Interviewer: What surface does this nanobody cover?

Designer: A largely helical face of 30S ribosomal protein S20 from Bacillaceae, mixing polar and hydrophobic side chains. All structures and outcomes here come from computation, not experiment.

Interviewer: Both chains are numbered sequentially, without antibody numbering.

The target is: MANTPQAVKRIKINGDKRKRNQAIRTDMRSAIRQVQTAVKAKNAEEAQEKLGTAISKIDKAVQRNILQKNNGDRKKSKLMQEVNSVK

The starting nanobody is: QVQLVESGGGLVQAGGSLRLSCAASGFISSNRITWWYRQAPGKEREWVAAIYNELGLTWYADSVKGRFTISRDNAKNTVYLQMNSLKPEDTAVYYCNVFDFLGDGRVLSYWGQGTQVTVSA

Computed backbone of the complex, before any changes:
């Protein structure tokens, strides 16, 4: 059965949103891994720099309702504790 | 442009106390980390304490735990470092460094000019 023009447009809009949200999740997870890599390497300056990027990506995910605020806060707190352990 | 101004340094006898301030002029978000560092002549810069302003989370270097307390006053955009039981080895220039996590994804870093703390025996 062929979809109406409006139904086809809605399907494409939903697919584009799904892909964008996944990209935001992937960017956030990648930024978090870069912090953890710098912490394991005991590179305090790099860990501090990567922390800034990770917080920005977590905040974006919260703003886009991909994460709840409490979840974002826990992720930020854990990362900050890890970075401070290198200092 | 944001400027950070440290204040509260001075000369104090061992066992004494000082309170340092790091005040931000201009716009700065509540989503920020303030780091305190210190540097004695001929030595490498050393981290002292940190506060994540939005959540009020604090961290301390082992050398200052139990003696120093970091706190904030959001109304004044100011972070304080209360230094108690001061020792001659605490003598240094103290600097604040702020990472401001802007809502548009930018991260801006600011340094203050430093304030001298001298602890006499």
């Amino acid at each position: 059965m062929a979809n109406t023009p409006q139904a086809v447009k809605r399907i494409k809009i939903n697919g584009d949103k799904r892909k964008r949200n996944q990209a935001i999740r992937t960017d956030m997870r990648s930024a978090i891994r870069q912090v953890q890599t710098a912490v394991k390497a005991k590179n305090a300056e790099e860990a501090q720099e990567k922390l800034g990027t990770a917080i920005s990506k977590i905040d974006k995910a919260v703003q886009r309702n991909i994460l709840q605020k409490n979840n974002g806060d826990r992720k930020k707190s854990k990362l900050m504790q890890e970075v401070n352990s290198v200092k | 442009q944001v400027q950070l101004v440290e204040s509260g340094g001075g000369l104090v006898q061992a066992g004494g106390s000082l309170r340092l301030s790091c005040a931000a002029s201009g716009f700065i978000s509540s989503n920020r980390i303030t780091w305190w560092y210190r540097q004695a002549p001929g030595k490498e810069r050393e981290w002292v304490a940190a506060i994540y302003n939005e959540l009020g989370l604090t961290w301390y270097a082992d050398s200052v735990k139990g003696r120093f307390t970091i706190s904030r006053d959001n109304a004044k955009n100011t972070v304080y470092l209360q230094m108690n039981s001061l020792k001659p080895e605490d003598t240094a220039v103290y600097y604040c460094n702020v990472f401001d996590f802007l809502g548009d994804g930018r991260v801006l870093s600011y340094w203050g000019q430093g304030t001298q703390v001298t602890v006499s025996a």

Take W35Q/F99Y. Both original residues lie against the target's Gln48, and Trp35 also against its Lys87. A predicted gain or loss for binding?

Designer: A loss, with no reliable placement of the binder. Glutamine offers less hydrophobic surface than tryptophan, which may matter, but either mutation could be responsible.

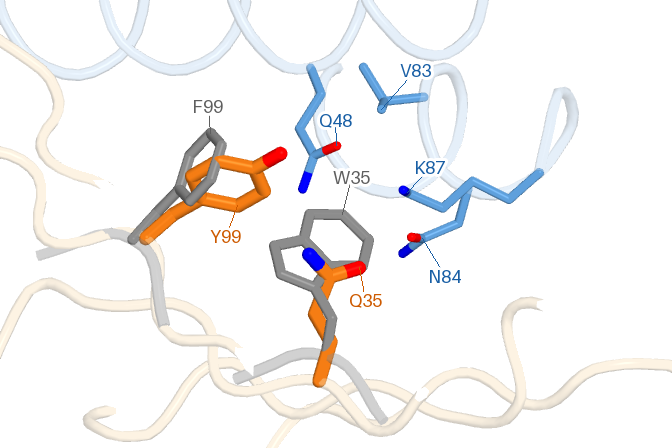
W35Q/F99Y overlaid on the earlier pose near Gln48 and Lys87, with old side chains gray, new ones orange and target residues blue. The close-ups each come from a single predicted structure, whose polar contacts are dashed; only those that persist from model to model count as bonds in the text.

Interviewer: F99N/G105H changes two CDR3 residues: Phe99, against the target's Gln48, and Gly105, grazing its Ser56. Is that a predicted downgrade?

Designer: Yes, a downgrade. The pose is uncertain, so contacts cannot explain it.

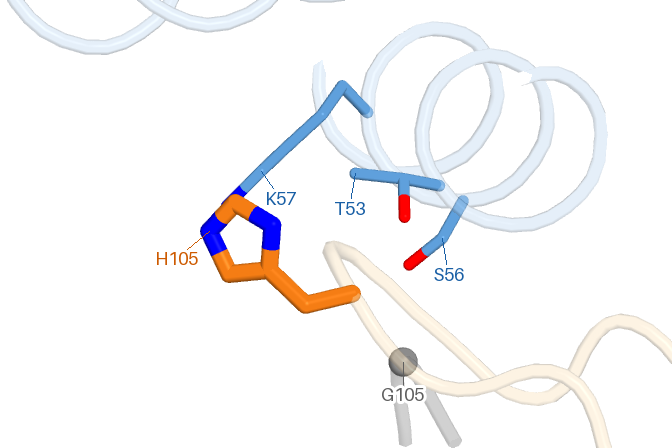
G105H overlaid on the earlier pose near the target's Thr53, Ser56 and Lys57.

Interviewer: Tyr52 in CDR2 hydrogen-bonds to the target's Lys76 and rests on its Met80. Does Y52W/F99Y make the modelled association less stable?

Designer: Yes, less stable, and no clear pose emerges. Tryptophan is bulkier and lacks tyrosine's hydroxyl, so it may fit poorly, though position 99 changes too.

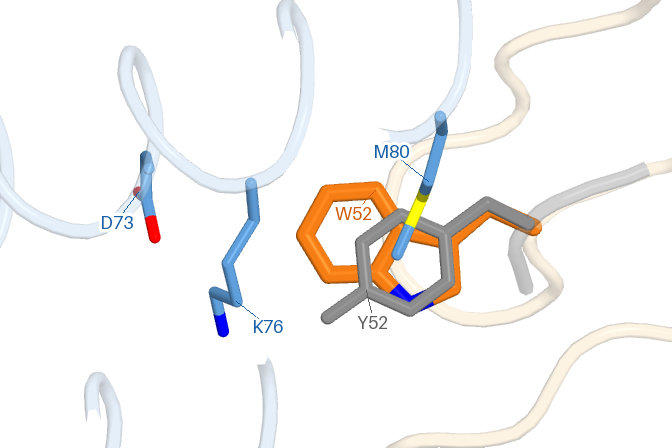
Y52W overlaid on the earlier pose near the target's Asp73, Lys76 and Met80.

Interviewer: Y52F/L57F also replaces Leu57, which meets the target's Ser77. Gain or loss?

Designer: A predicted loss, without a dependable pose. Phenylalanine cannot make the hydrogen bond to Lys76, and a ring at 57 might crowd the helix.

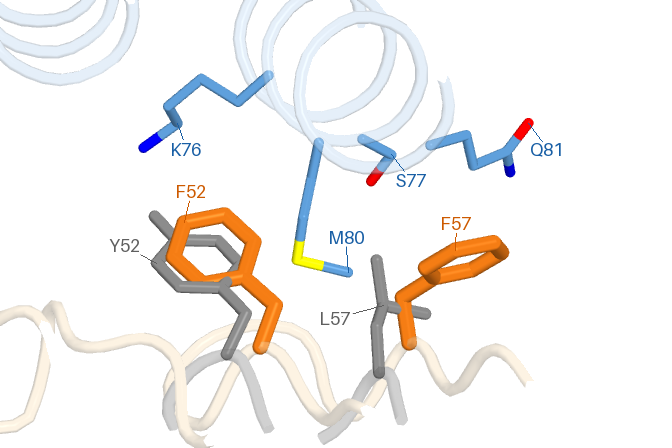
Y52F/L57F near the target's Lys76, Ser77, Met80 and Gln81.

Interviewer: Ile33 in CDR1 sits on the target's Met80. Should I33F/F99N count as a step down?

Designer: Yes, in the prediction, which cannot settle on a placement. A rigid ring may suit that spot less than isoleucine, but the two mutations cannot be separated.

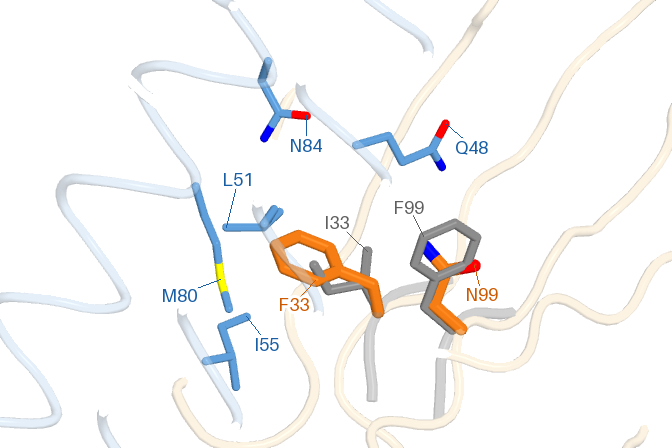
I33F/F99N overlaid on the earlier pose near the target's Gln48, Ile55 and Met80.

Interviewer: W35S/F99L replaces both rings beside the target's Gln48. Is the complex expected to be less stable?

Designer: Yes, and the pose is unresolved. Serine could leave a gap where the tryptophan was.

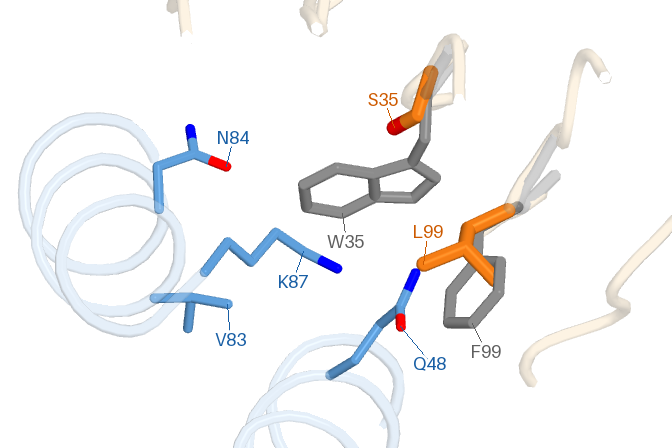
W35S/F99L overlaid on the earlier pose near the target's Gln48, Asn84 and Lys87.

Interviewer: Y52D/L55I alters Tyr52 along with Leu55, which touches the target's Asp73. Would binding gain or lose?

Designer: It is predicted to lose, with no trustworthy pose. Aspartate could in principle pair with Lys76, but offers little to the greasy Met80.

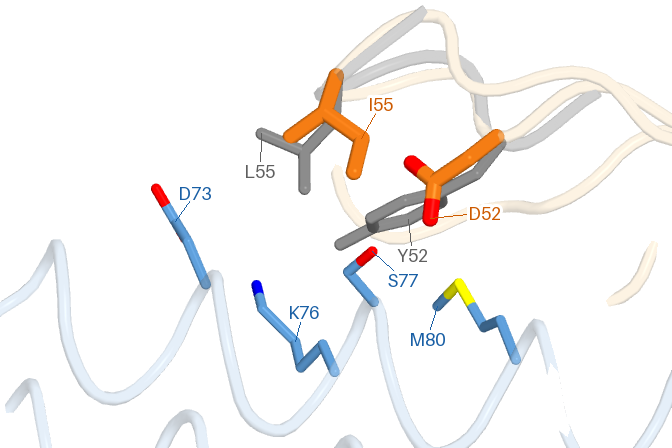
Y52D/L55I overlaid on the earlier pose near the target's Asp73, Lys76 and Met80.

Interviewer: Y52T/L57K changes the residues facing the target's Lys76, Met80 and Ser77. A downgrade?

Designer: Yes, a computed downgrade, and the placement is unclear. Threonine has less reach, and lysine may be unwelcome on such a basic protein.

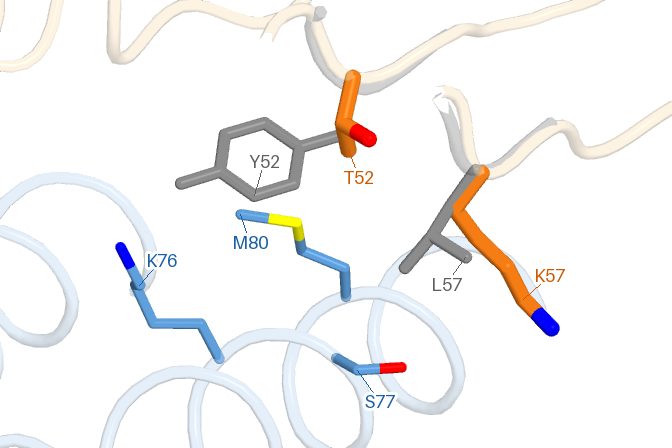
Y52T/L57K overlaid on the earlier pose near the target's Lys76, Ser77 and Met80.

Interviewer: Does L55A/F99Q, at the contacts with the target's Asp73 and Gln48, weaken the modelled association?

Designer: Yes, it weakens. Both mutations remove hydrophobic surface, but without a credible pose that explanation is a guess.

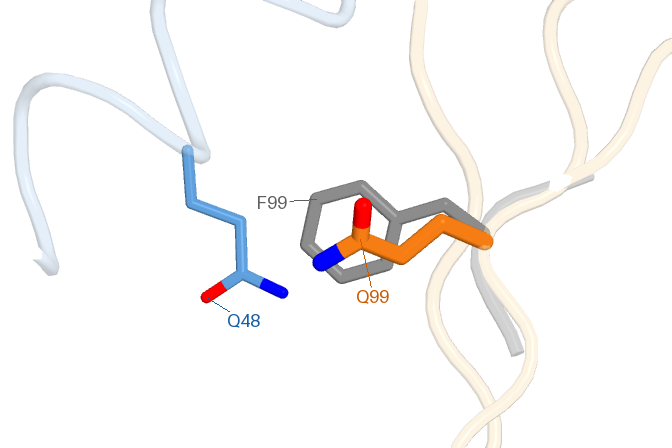
F99Q overlaid on the earlier pose near the target's Gln48.

Interviewer: Asn31 in CDR1 hydrogen-bonds to the target's Asp59. Is N31Y/Y52H a gain or a loss?

Designer: A predicted loss, with the binder's position in doubt. Both residues originally make hydrogen bonds that the replacements may not reproduce.

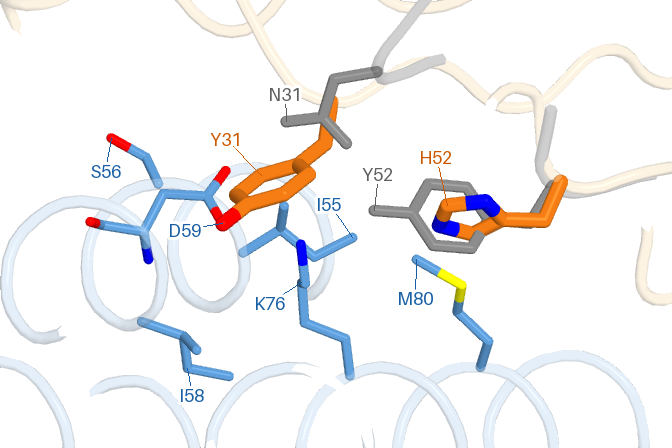
N31Y/Y52H overlaid on the earlier pose near the target's Asp59, Lys76 and Met80.

Interviewer: L57M/D104G changes Leu57, on the target's Ser77, and Asp104, a CDR3 residue without a lasting contact. A downgrade?

Designer: Yes, as computed, and there is no firm pose to explain why. The starting nanobody remains the best design so far.

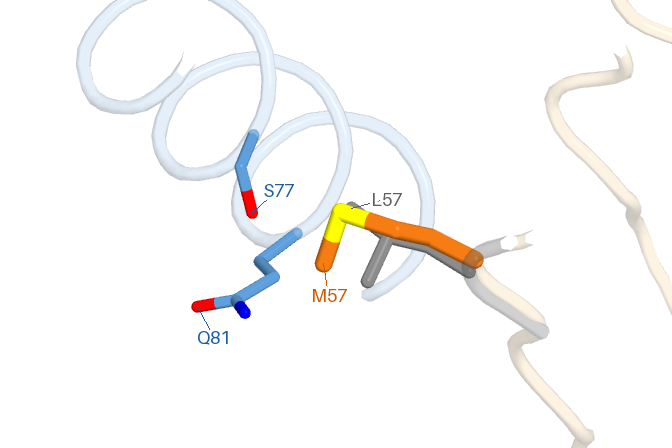
L57M near the target's Ser77 and Gln81.

Interviewer: Phe101 in CDR3 lies over the target's Gly52 and Ile55. Does F101L/D104G make the association less stable?

Designer: No, it is predicted to be far more stable, and this becomes the best design so far. Leu101 keeps the Ile55 contact, and Gly104 brushes the target's Ser56. The binder's Trp35 now reaches Met80 and its Tyr52 reaches Ile55, while its Leu55 leaves Asp73.

A smaller side chain and a more flexible loop may let the binder settle onto the hydrophobic patch. D104G is no help alongside L57M, so it does not guarantee a gain, and F101L is untested alone.

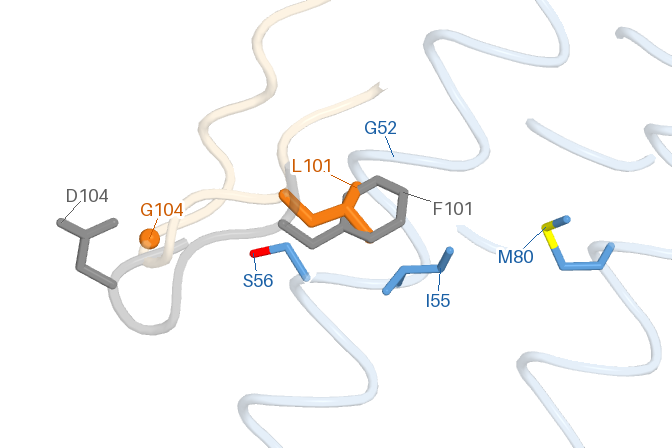
F101L/D104G near the target's Gly52, Ile55, Ser56 and Met80.

Interviewer: On that design, Tyr52 covers the target's Ile55, Lys76 and Met80, and Phe99 still meets its Gln48. Is Y52N/F99H a gain or a loss?

Designer: A predicted loss, and the binder docks differently. Asn52 only grazes the target's Asn84, while His99 lies against its Asp73 and hydrogen-bonds to its Ser77. Losing the tyrosine ring may remove an anchor for the earlier pose.

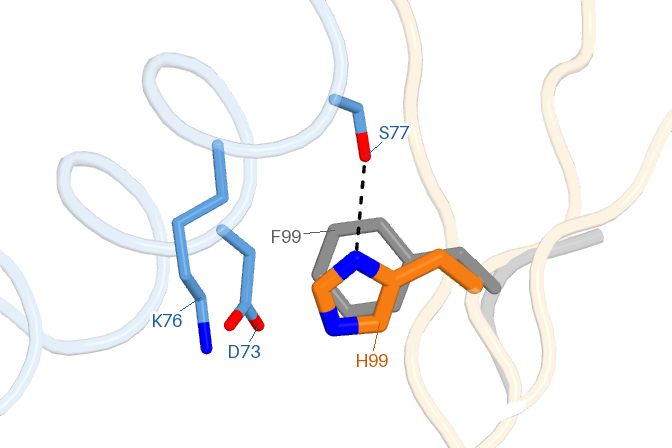
F99H near the target's Asp73, Lys76 and Ser77, with the old binder overlaid on the new pose.

Interviewer: In the best design so far, Gly105 hydrogen-bonds through its backbone to the target's Ser56. Is F99L/G105M a downgrade?

Designer: No, a predicted upgrade, and both mutations carry forward. Leu99 lightly touches the target's Gln48 and Gly52. Met105 has no persistent contact, and the backbone bond to Ser56 now comes from Gly104. The contacts don't explain the gain.

Evidently position 99 needs no ring here, which suggests W35S may be the trouble in W35S/F99L, although the backgrounds differ.

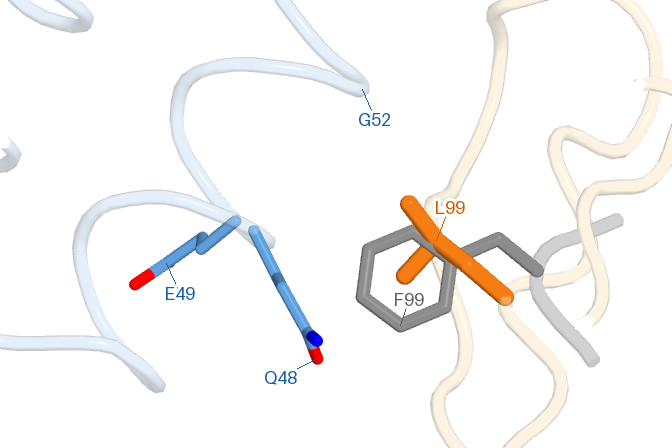
F99L near the target's Gln48, Glu49 and Gly52.

Interviewer: A50H/G104N changes that Gly104 and Ala50, a CDR2 residue just reaching the target's Met80 and Asn84. Is the association less stable?

Designer: Yes, far less in the prediction, and no convincing pose remains. Histidine may be too large for that space, or asparagine may restrict the loop's backbone.

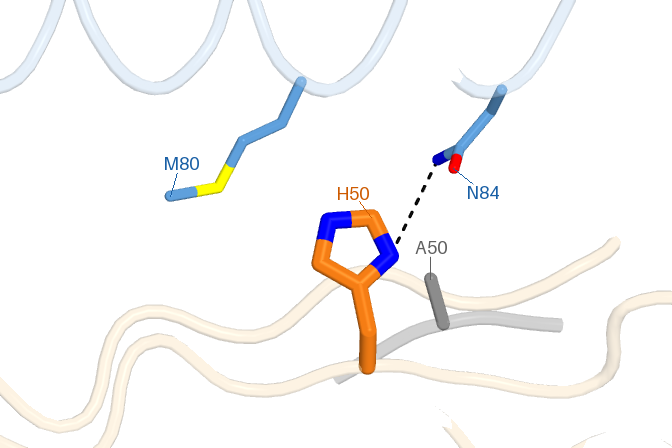
A50H near the target's Met80 and Asn84.

Interviewer: Leu101 rests on the target's Ile55, while Ser109 in CDR3 has no regular contact. Would L101R/S109F be a gain or a loss?

Designer: A predicted loss. Arg101 keeps Ile55 and forms a salt bridge with the target's Asp59, Phe109 meets its Gln48, and Leu99 and Met105 settle against its Gly52 and Lys57.

However, the binder's Glu54 comes close to the like-charged Asp59, its Leu55 loses Lys76, and its Trp59 loses Ser77. The repulsion and lost CDR2 packing may outweigh the additions.

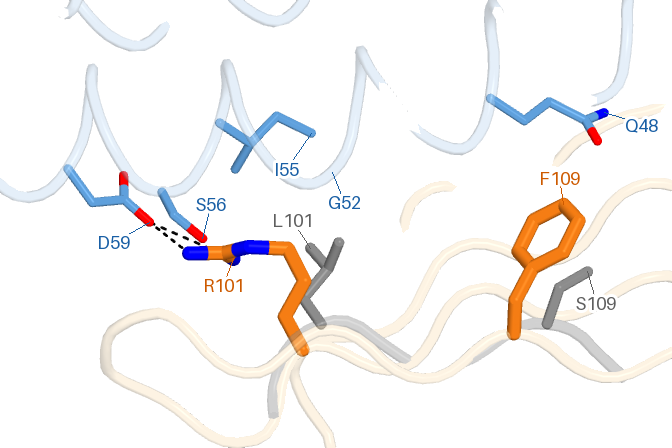
L101R/S109F near the target's Gln48, Ile55 and Asp59.

Interviewer: Which design is best overall?

Designer: The one carrying F99L/F101L/D104G/G105M, all in CDR3. It is predicted to bind far better than the start, with moderate confidence in the interface.

Its sequence is: QVQLVESGGGLVQAGGSLRLSCAASGFISSNRITWWYRQAPGKEREWVAAIYNELGLTWYADSVKGRFTISRDNAKNTVYLQMNSLKPEDTAVYYCNVLDLLGGMRVLSYWGQGTQVTVSA

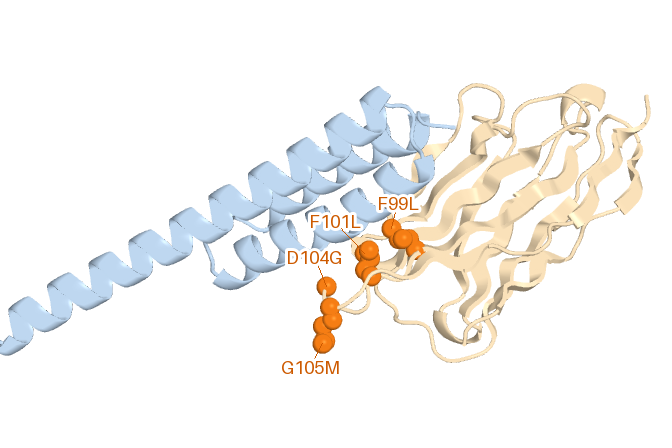
The final complex, with the target pale blue, the binder pale orange and side chains that differ from the start as orange spheres.

Interviewer: What does this target want from a binder?

Designer: The predictions favor hydrophobic cover for its Met80, supplied by the binder's Ile33, Trp35, Tyr52 and Trp59, and for its Ile55, supplied by Tyr52 and Leu101. Polar partners surround that patch: the binder's Tyr37 and Asn97 hydrogen-bond to the target's Gln48, Trp35 to its Asn84, and the Gly104 backbone to its Ser56.

They favor leucines at binder positions 99 and 101, glycine at 104 and a small residue at 50. They disfavor replacing Trp35 or Tyr52, or bringing an acidic side chain near the target's Asp59. Since every trial pairs two mutations, these preferences for single positions remain inferences.